Q: The target is a cyclophilin-like domain-containing protein from Jiangella: MTTLRITIDGVTAVAELKDAAAPNGVAAVLAALPLQTRVVHASRSGNCAVVHDGALRDEAAGIEGQVSMYYPGMVAYDPVRGYLVLAYGQGQARSTTGTHWVTYLGDVVDNAAELAAKLQDTRDRGALDVLIEQGE

The starting nanobody is: QVQLVESGGGLVQAGGSLRLSCAASGSISNILFKGWYRQAPGKQRELVATINSVGNTLYADSVKGRFTISRDNAKNTVYLQMNSLKPEDTAVYYCRHKKLITGDSEDYWGQGTQVTVSS

Modelled complex:
């Protein structure tokens, strides 16, 4: 079972990844870890925040299990733009040019409410520091 | 600039072994990882194995326990030892180096080496 540990402001949550459904996306994200970077409010996408980092850009991964809508606790991956999307409510994969497809990468399965509160804080506090590591 | 050259591919019977090599023509700074990918006709390119700058490895489930990635930094070379080969391993194998740059990343790819596993 492949997991991520996601830490913001001392809150650590665990996400389980879809190894079978999104093997290339899982591999691309794991290869970028550990990742110490920023998470920011997603101004066009609803109740989600994004980790945007060059280490996450991997067009060779492609889009797997295409989705365009988010639900609470969903983890999505956009290898073209280098985004890891952390949804804390309803949302949509949108850019300035409209809706697009992303990979359904996994779900937050531990400490989800506490993580959601931190992600929601990005709306008022702007960017927050985030550490993403492969789980144990 | 820096070029990656794969070698060691070929025809082998099922159950056999091959060792692929990927030599870089120079040193590449700020590497996130080095790796091997493969693509069979009519299929998407898939990750086989990676090794990052501190030596941590990642393997596709289909090759775990059979394939081993390693490196020799003094020779700017990364290797893939492939044991217990199956016909399903038949593909063109590509070497990749992923370099981090400010705000982005760059990929270096080899031209590929054919591996054919006969039954």
């Amino acid at each position: 079972m492949t997991t991520l540990r996601i830490t913001i402001d001392g809150v650590t949550a665990v996400a389980e990844l879809k190894d079978a459904a999104a093997p290339n996306g899982v591999a691309a994200v794991l290869a970028a870890l550990p990742l110490q970077t920023r998470v920011v409010h997603a101004s066009r996408s609803g109740n989600c925040a994004v980790v945007h980092d060059g280490a996450l850009r991997d067009e060779a991964a492609g889009i797997e299990g295409q989705v365009s809508m988010y639900y609470p606790g969903m983890v999505a991956y956009d290898p073209v733009r280098g985004y890891l999307v952390l949804a804390y409510g309803q949302g949509q994969a949108r850019s300035t040019t409209g809706t697009h497809w992303v990979t359904y990468l996994g779900d937050v399965v531990d400490n989800a409410a506490e993580l959601a509160a931190k992600l929601q804080d990005t709306r008022d506090r702007g960017a927050l520091d985030v550490l993403i590591e492969q789980g144990e | 600039q820096v070029q990656l050259v794969e070698s060691g591919g070929g025809l082998v019977q099922a159950g056999g072994s091959l060792r692929l090599s990927c030599a870089a023509s120079g040193s590449i700074s700020n590497i996130l990882f080095k790796g091997w990918y493969r693509q069979a006709p009519g299929k998407q390119r898939e990750l086989v194995a990676t090794i990052n700058s501190v030596g941590n490895t990642l393997y596709a489930d289909s090759v775990k326990g059979r394939f081993t990635i390693s490196r020799d930094n003094a020779k700017n070379t990364v290797y893939l030892q492939m044991n217990s080969l199956k016909p399903e391993d038949t593909a063109v194998y590509y070497c990749r180096h992923k370099k981090l740059i400010t705000g982005d990343s760059e990929d270096y790819w080899g031209q590929g080496t054919q591996v054919t596993v006969s039954s």

A: Every structure and change in binding discussed here is predicted, not measured.

Q: With residues numbered sequentially along each chain, should L100F in the nanobody be avoided?

A: Yes, predicted binding drops sharply. In the starting design, Leu100 of the CDR3 loop rests against target Ala55. With phenylalanine there, the nanobody has no reliable placement on the target. Both side chains are hydrophobic, so shape may be the problem: a broad, rigid ring might not fit where leucine does. The starting design remains the current lead.

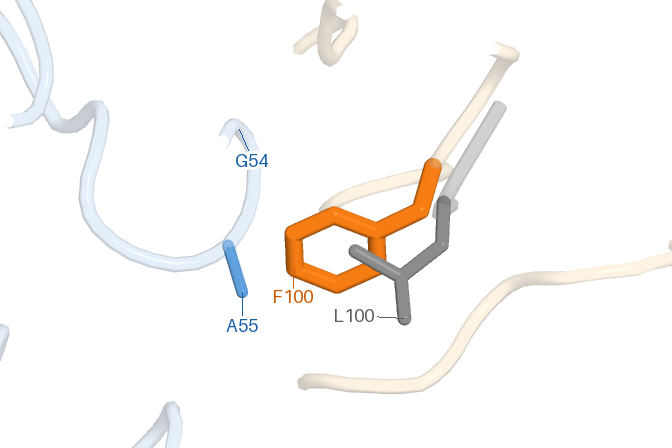
L100F is shown with target Gly54 and Ala55, with the old side chain gray, the new one orange and target residues blue. Dashes in these pictures mark polar contacts in a single prediction; only those that persist from model to model count as bonds in the text.

Q: Should I101V go into the affinity-maturation round?

A: No, it is predicted to weaken binding. Ile101, also in CDR3, has no consistent contact with the target, yet removing one methyl group leaves the binding pose uncertain. The contacts don't explain this, though isoleucine may help the loop hold its shape.

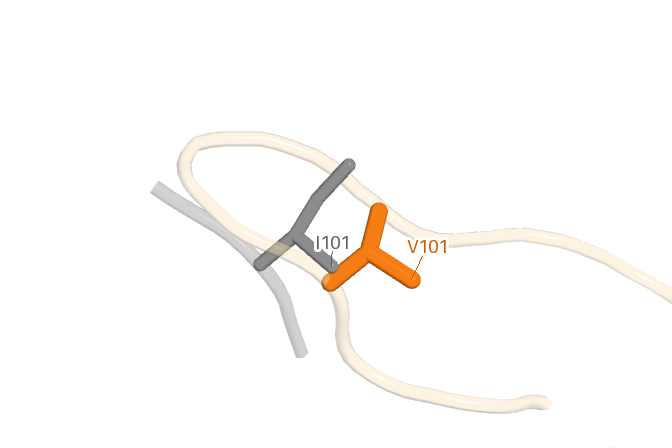
I101V is shown with no target residue close enough to draw.

Q: Is L32Y+N56S beneficial, detrimental or neutral?

A: Beneficial in the prediction, and this design becomes the current lead. In CDR1, Leu32 lies against target Ala32 and Ala55. Tyr32 instead covers Ala31 and Ala55 and hydrogen-bonds to the Ala55 backbone. Alanines offer small nonpolar surfaces and leave the backbone accessible, which plausibly suits a ring tipped with a hydroxyl. In CDR2, Asn56 has no steady partner, whereas Ser56 hydrogen-bonds to target Gln134.

The pose also shifts. The nanobody's Asn52 gains a hydrogen bond to the backbone of target Leu30, and its Lys98 settles against target Asp58 in a salt bridge. Framework Leu47 leaves target Ala27, while CDR3 Lys98 and Ser105 lose hydrogen bonds to the target backbone at Ala55 and Gly54, respectively. This design alone cannot divide the credit between the mutations.

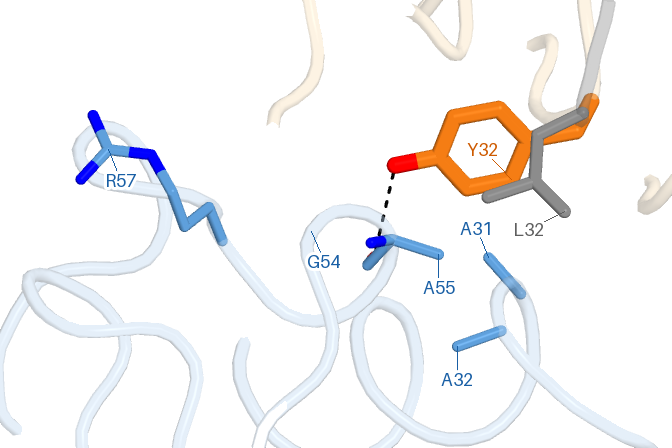
L32Y is shown with target Ala31, Ala32, Gly54, Ala55 and Arg57.

Q: Should L58H+D107W be avoided?

A: Yes, modelled binding falls far below that of the current lead. CDR2 Leu58 sits on target Val26 and Ala27, a nonpolar helical patch that may suit histidine poorly. CDR3 Asp107 lies near target Asp58, so tryptophan removes a pairing of like charges, but adds considerable bulk. No dependable pose emerges, and either mutation could be responsible.

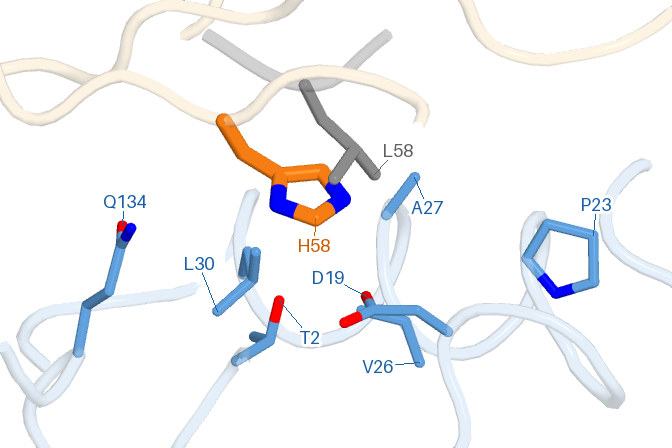
L58H is shown with nearby target residues, including Pro23, Val26, Ala27 and Leu30.

Q: Does L58Y belong in the maturation round?

A: It is optional, since predicted binding is about the same. Tyr58 keeps leucine's contacts with target Val26 and Ala27, extends to Leu30 and Asp19, and hydrogen-bonds to Asp19. Elsewhere, the nanobody's Leu47 meets target Ala27, its Leu100 meets target Gly54, and its Asn52 hydrogen-bonds to the backbone of target Leu33. The extra contacts bring no clear gain, perhaps because stripping water from polar groups offsets them. The current lead keeps Leu58.

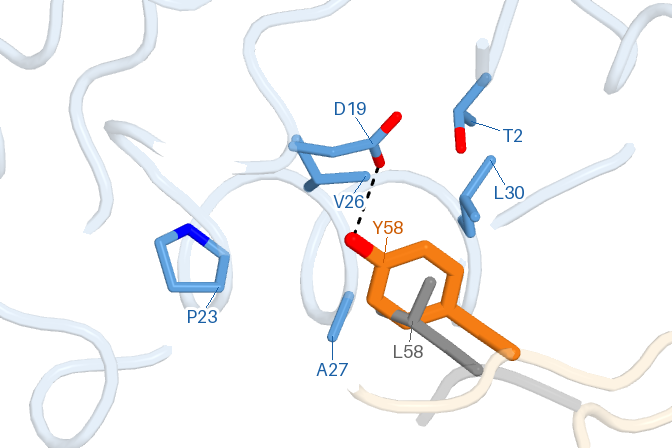
L58Y is shown with target residues including Asp19, Val26, Ala27 and Leu30.

Q: Which label fits Y32V+L100Y: beneficial, detrimental or neutral?

A: Detrimental, with a large predicted loss. The nanobody's Tyr32 and Leu100 both touch target Ala55, and replacing them together leaves no convincing pose. Valine lacks the reach and hydroxyl of Tyr32, while Tyr100 puts a ring where phenylalanine already fares badly. Both are plausible causes, but their effects aren't separated.

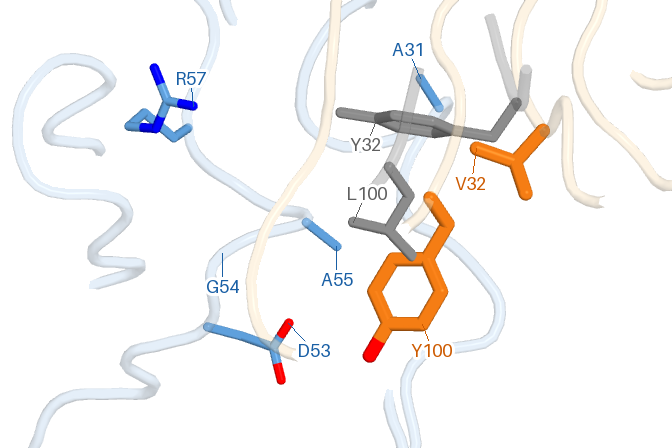
Y32V+L100Y is shown with target Ala31, Asp53, Gly54, Ala55 and Arg57.

Q: Is R96T a mutation to avoid?

A: Yes, binding is expected to fall steeply. Arg96 in CDR3 forms a salt bridge with target Asp58. Threonine is short and uncharged, so it cannot replace that interaction, and the design has no well-defined binding position. This suggests that a long, positive side chain matters here.

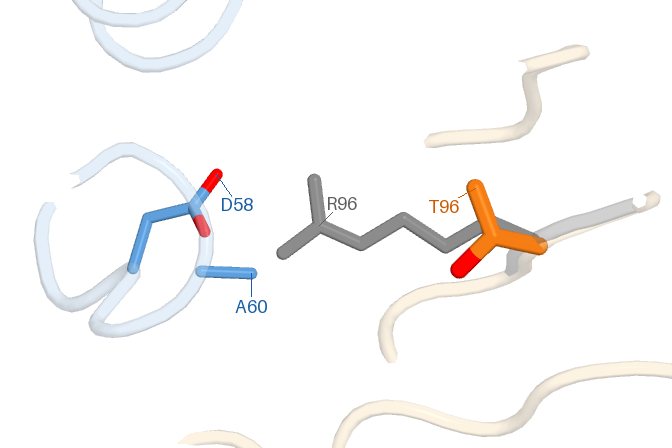
R96T is overlaid on the earlier design's pose, with target Asp58 and Ala60.

Q: Should Y32D+F33Y go into the maturation round?

A: No, it greatly undermines computed binding. In the current lead, CDR1 Tyr32 and Phe33 together cover target Ala27, Ala31 and Ala55. With the mutations, the nanobody moves. Its Asp32 forms a salt bridge with target Arg38, and its Tyr33 lies against target Gln36, Thr37 and Asp129, hydrogen-bonding to Asp129 and the Thr37 backbone. Its Gly103 also gains a backbone hydrogen bond with target Gly54.

Meanwhile, nanobody Asn52 loses its bond to target Leu30, and CDR3 Lys98 and Asp104 lose their packing against target Asp58 and Arg57. The new polar contacts apparently cannot make up for leaving the alanine patch.

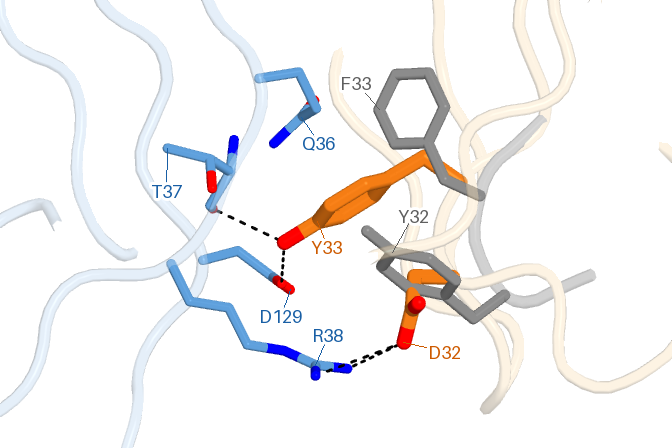
Y32D+F33Y is shown with target Gln36, Thr37, Arg38 and Asp129, with the earlier nanobody overlaid on the new pose.

Q: Would you call T102R beneficial, detrimental or neutral?

A: Beneficial for predicted binding, so it joins L32Y+N56S in the current lead. Neither threonine nor arginine at this CDR3 position touches the target consistently. Nanobody Asp104 even loses its packing against target Arg57, although their salt bridge remains, and nanobody Ser105 loses its hydrogen bond with that arginine. The contacts don't account for the gain. An effect on loop shape or longer-range electrostatics is possible.

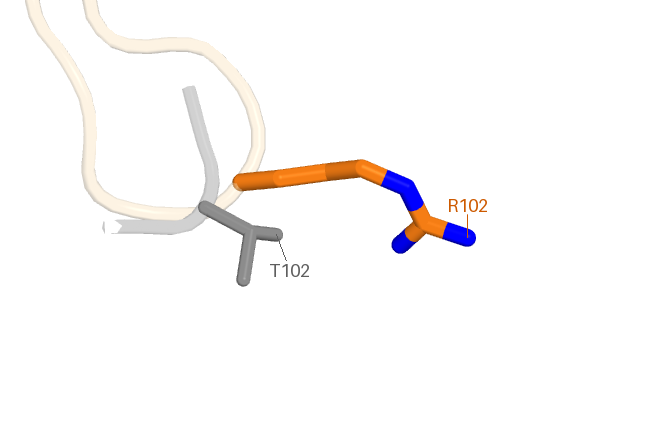
T102R is shown with no target residue near enough to include.

Q: Should R96W+K98E be avoided?

A: Yes, predicted binding drops heavily. CDR3 Arg96 and Lys98 both form salt bridges with target Asp58, and Lys98 also hydrogen-bonds to the backbone of target Arg57. Tryptophan removes one positive charge and glutamate reverses the other, probably repelling the aspartate. No trustworthy pose remains. This agrees with R96T, though it doesn't isolate the role of Lys98.

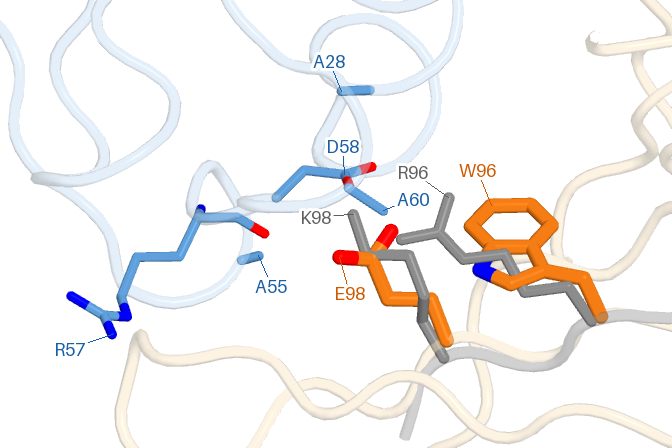
R96W+K98E is overlaid on the earlier design's pose, with target residues including Arg57, Asp58 and Ala60.

Q: Is Y32W one for the maturation round?

A: No, modelled binding is much weaker. The nanobody's Tyr32 fits against target Ala31 and Ala55 and bonds to the Ala55 backbone, whereas the tryptophan design cannot be placed with confidence. Being aromatic is evidently not enough. The larger double ring may crowd the site, and its hydrogen-bond donor sits in a different place.

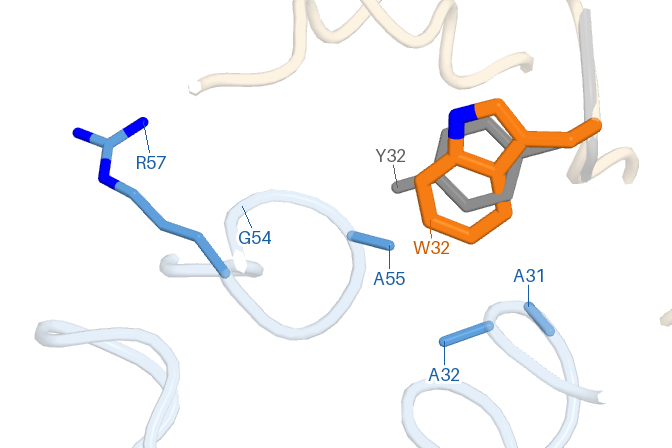
Y32W is shown with target Ala31, Ala32, Gly54, Ala55 and Arg57.

Q: Choose one label for L58I+S105N: beneficial, detrimental or neutral.

A: Detrimental, by a wide predicted margin. CDR2 Leu58 rests on target Val26 and Ala27, while CDR3 Ser105 only grazes target Gly54 and Arg57. With both changed, the pose becomes uncertain. Since tyrosine is tolerated at position 58, size is unlikely to be isoleucine's problem, but its branching near the backbone could be. Alternatively, asparagine may fit poorly at 105.

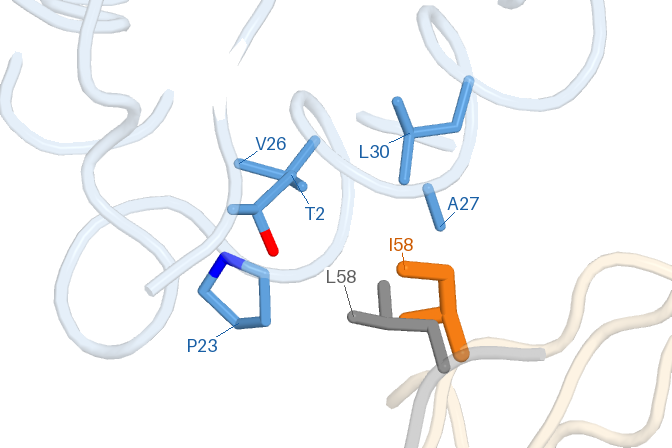
L58I is shown with target Thr2, Pro23, Val26, Ala27 and Leu30.

Q: Should Y32L+D107S be avoided?

A: Not necessarily, as it is predicted to be roughly neutral. Nanobody Leu32 still touches target Ala55, but lacks tyrosine's hydrogen bond and its contact with target Ala31. In CDR3, Ser107 brushes target Glu59 and removes the negative charge beside target Asp58.

The nanobody's Leu47 and Leu58 pick up target Pro23, and its Lys98 regains the bond to the Ala55 backbone, while its Phe33 and Leu58 lose target Ala27. Gains and losses seem to balance, and the current lead is unchanged.

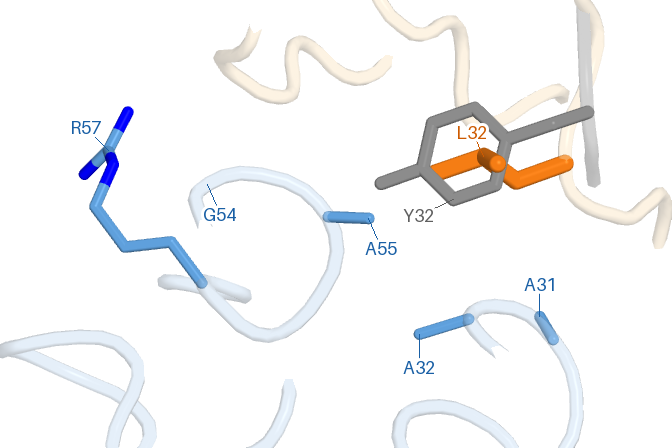
Y32L, from Y32L+D107S, is shown with target Ala31, Ala32, Gly54, Ala55 and Arg57.

Q: Should Y32L alone go into the maturation round?

A: No, it is expected to weaken binding greatly. Leu32 again keeps only the packing against target Ala55, and neighbouring Phe33 loses target Ala27. Nanobody Lys98 bonds to the Ala55 backbone and nanobody Asp104 lies against target Arg57, but these apparently don't compensate.

This isolates the value of Tyr32 in the current lead. The previous design differs from this one only by D107S, so that mutation helps in the predictions when position 32 is leucine, plausibly by easing repulsion from target Asp58.

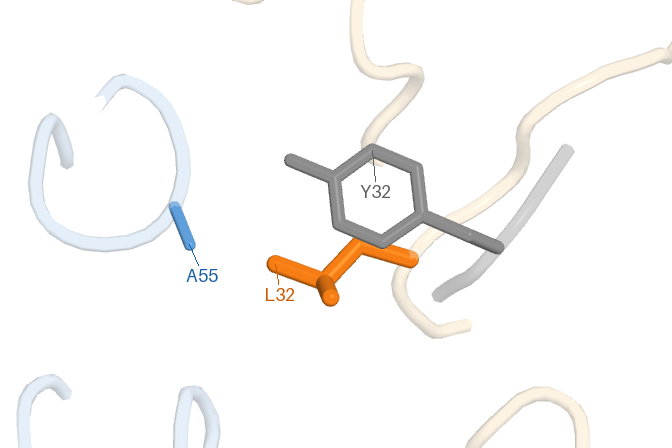
Y32L is shown with target Ala55, with the earlier nanobody overlaid on the new pose.

Q: Is F33M+D104G beneficial, detrimental or neutral?

A: Detrimental, with weaker computed binding. CDR1 Phe33 spans target Ala27 and Ala31, a helical turn apart, whereas methionine reaches only Ala31. CDR3 Asp104 forms a salt bridge with target Arg57, whereas glycine merely skims Gly54 and Arg57 and may loosen the loop. Nanobody Tyr32 gains contact with target Ala32, and nanobody Asn52 touches target Ala31 and bonds to the backbone of target Leu33. Either the lost ring or the lost charge could outweigh those additions.

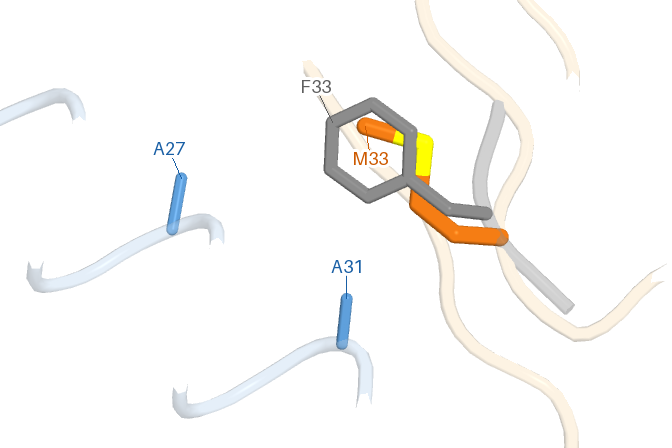
F33M is shown with target Ala27 and Ala31.

Q: Should S56N+S105D be avoided?

A: Yes, predicted binding is far weaker. CDR2 Ser56 hydrogen-bonds to target Gln134, a contact that asparagine doesn't make in the starting design. CDR3 Ser105 lightly touches target Gly54 and Arg57. Aspartate might seem a good partner for that arginine, but it also brings negative charge toward a target loop carrying Asp58 and Glu59. With no reliable pose and both mutations present, the cause stays open.

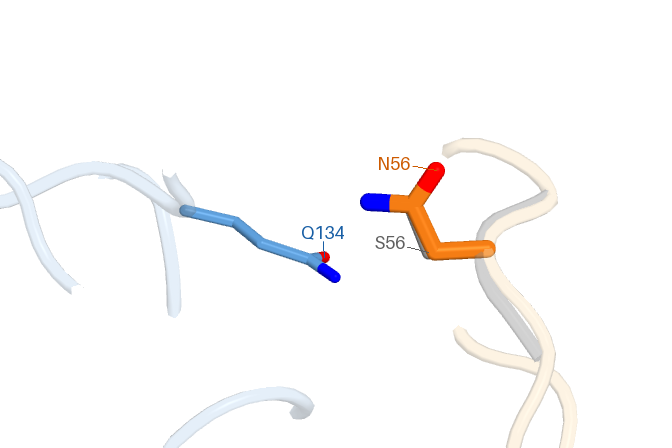
S56N is overlaid on the earlier design's pose, with target Gln134.

Q: Which design comes out best overall?

A: The one carrying L32Y+N56S+T102R. It is predicted to bind far better than the starting nanobody, with a confidently modelled interface.

Its sequence is: QVQLVESGGGLVQAGGSLRLSCAASGSISNIYFKGWYRQAPGKQRELVATINSVGSTLYADSVKGRFTISRDNAKNTVYLQMNSLKPEDTAVYYCRHKKLIRGDSEDYWGQGTQVTVSS

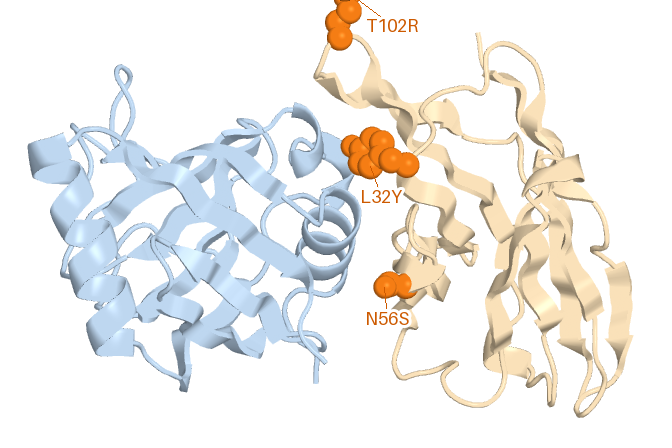
The whole final complex is shown with the target pale blue, the nanobody pale orange and the side chains of L32Y+N56S+T102R as orange spheres.

Q: What does this target want from a binder?

A: The predictions favor closely fitting side chains over its small nonpolar residues. In the nanobody, that means Tyr32 on target Ala31 and Ala55, with its hydrogen bond to the backbone, Phe33 across target Ala27 and Ala31, and Leu100 on target Ala55. Leucine or tyrosine at 58 covers target Val26 and Ala27, and framework Leu47 touches target Asn24.

They also favor complementary polar groups: positive Arg96 and Lys98 facing target Asp58, negative Asp104 facing target Arg57, and the small hydroxyl side chain of Ser56 facing target Gln134. Nanobody Ile101 and Arg102 are preferred despite having no steady contacts. An uncharged serine at 107 looks promising, but is untested alongside Tyr32.

The clearest things to avoid are leucine or tryptophan at 32, phenylalanine at 100 and losing the arginine at 96. The predictions also discourage the replacements tried for Phe33, Ser56, Lys98, Asp104 and Ser105, and histidine or isoleucine at 58, though that evidence comes only from paired mutations.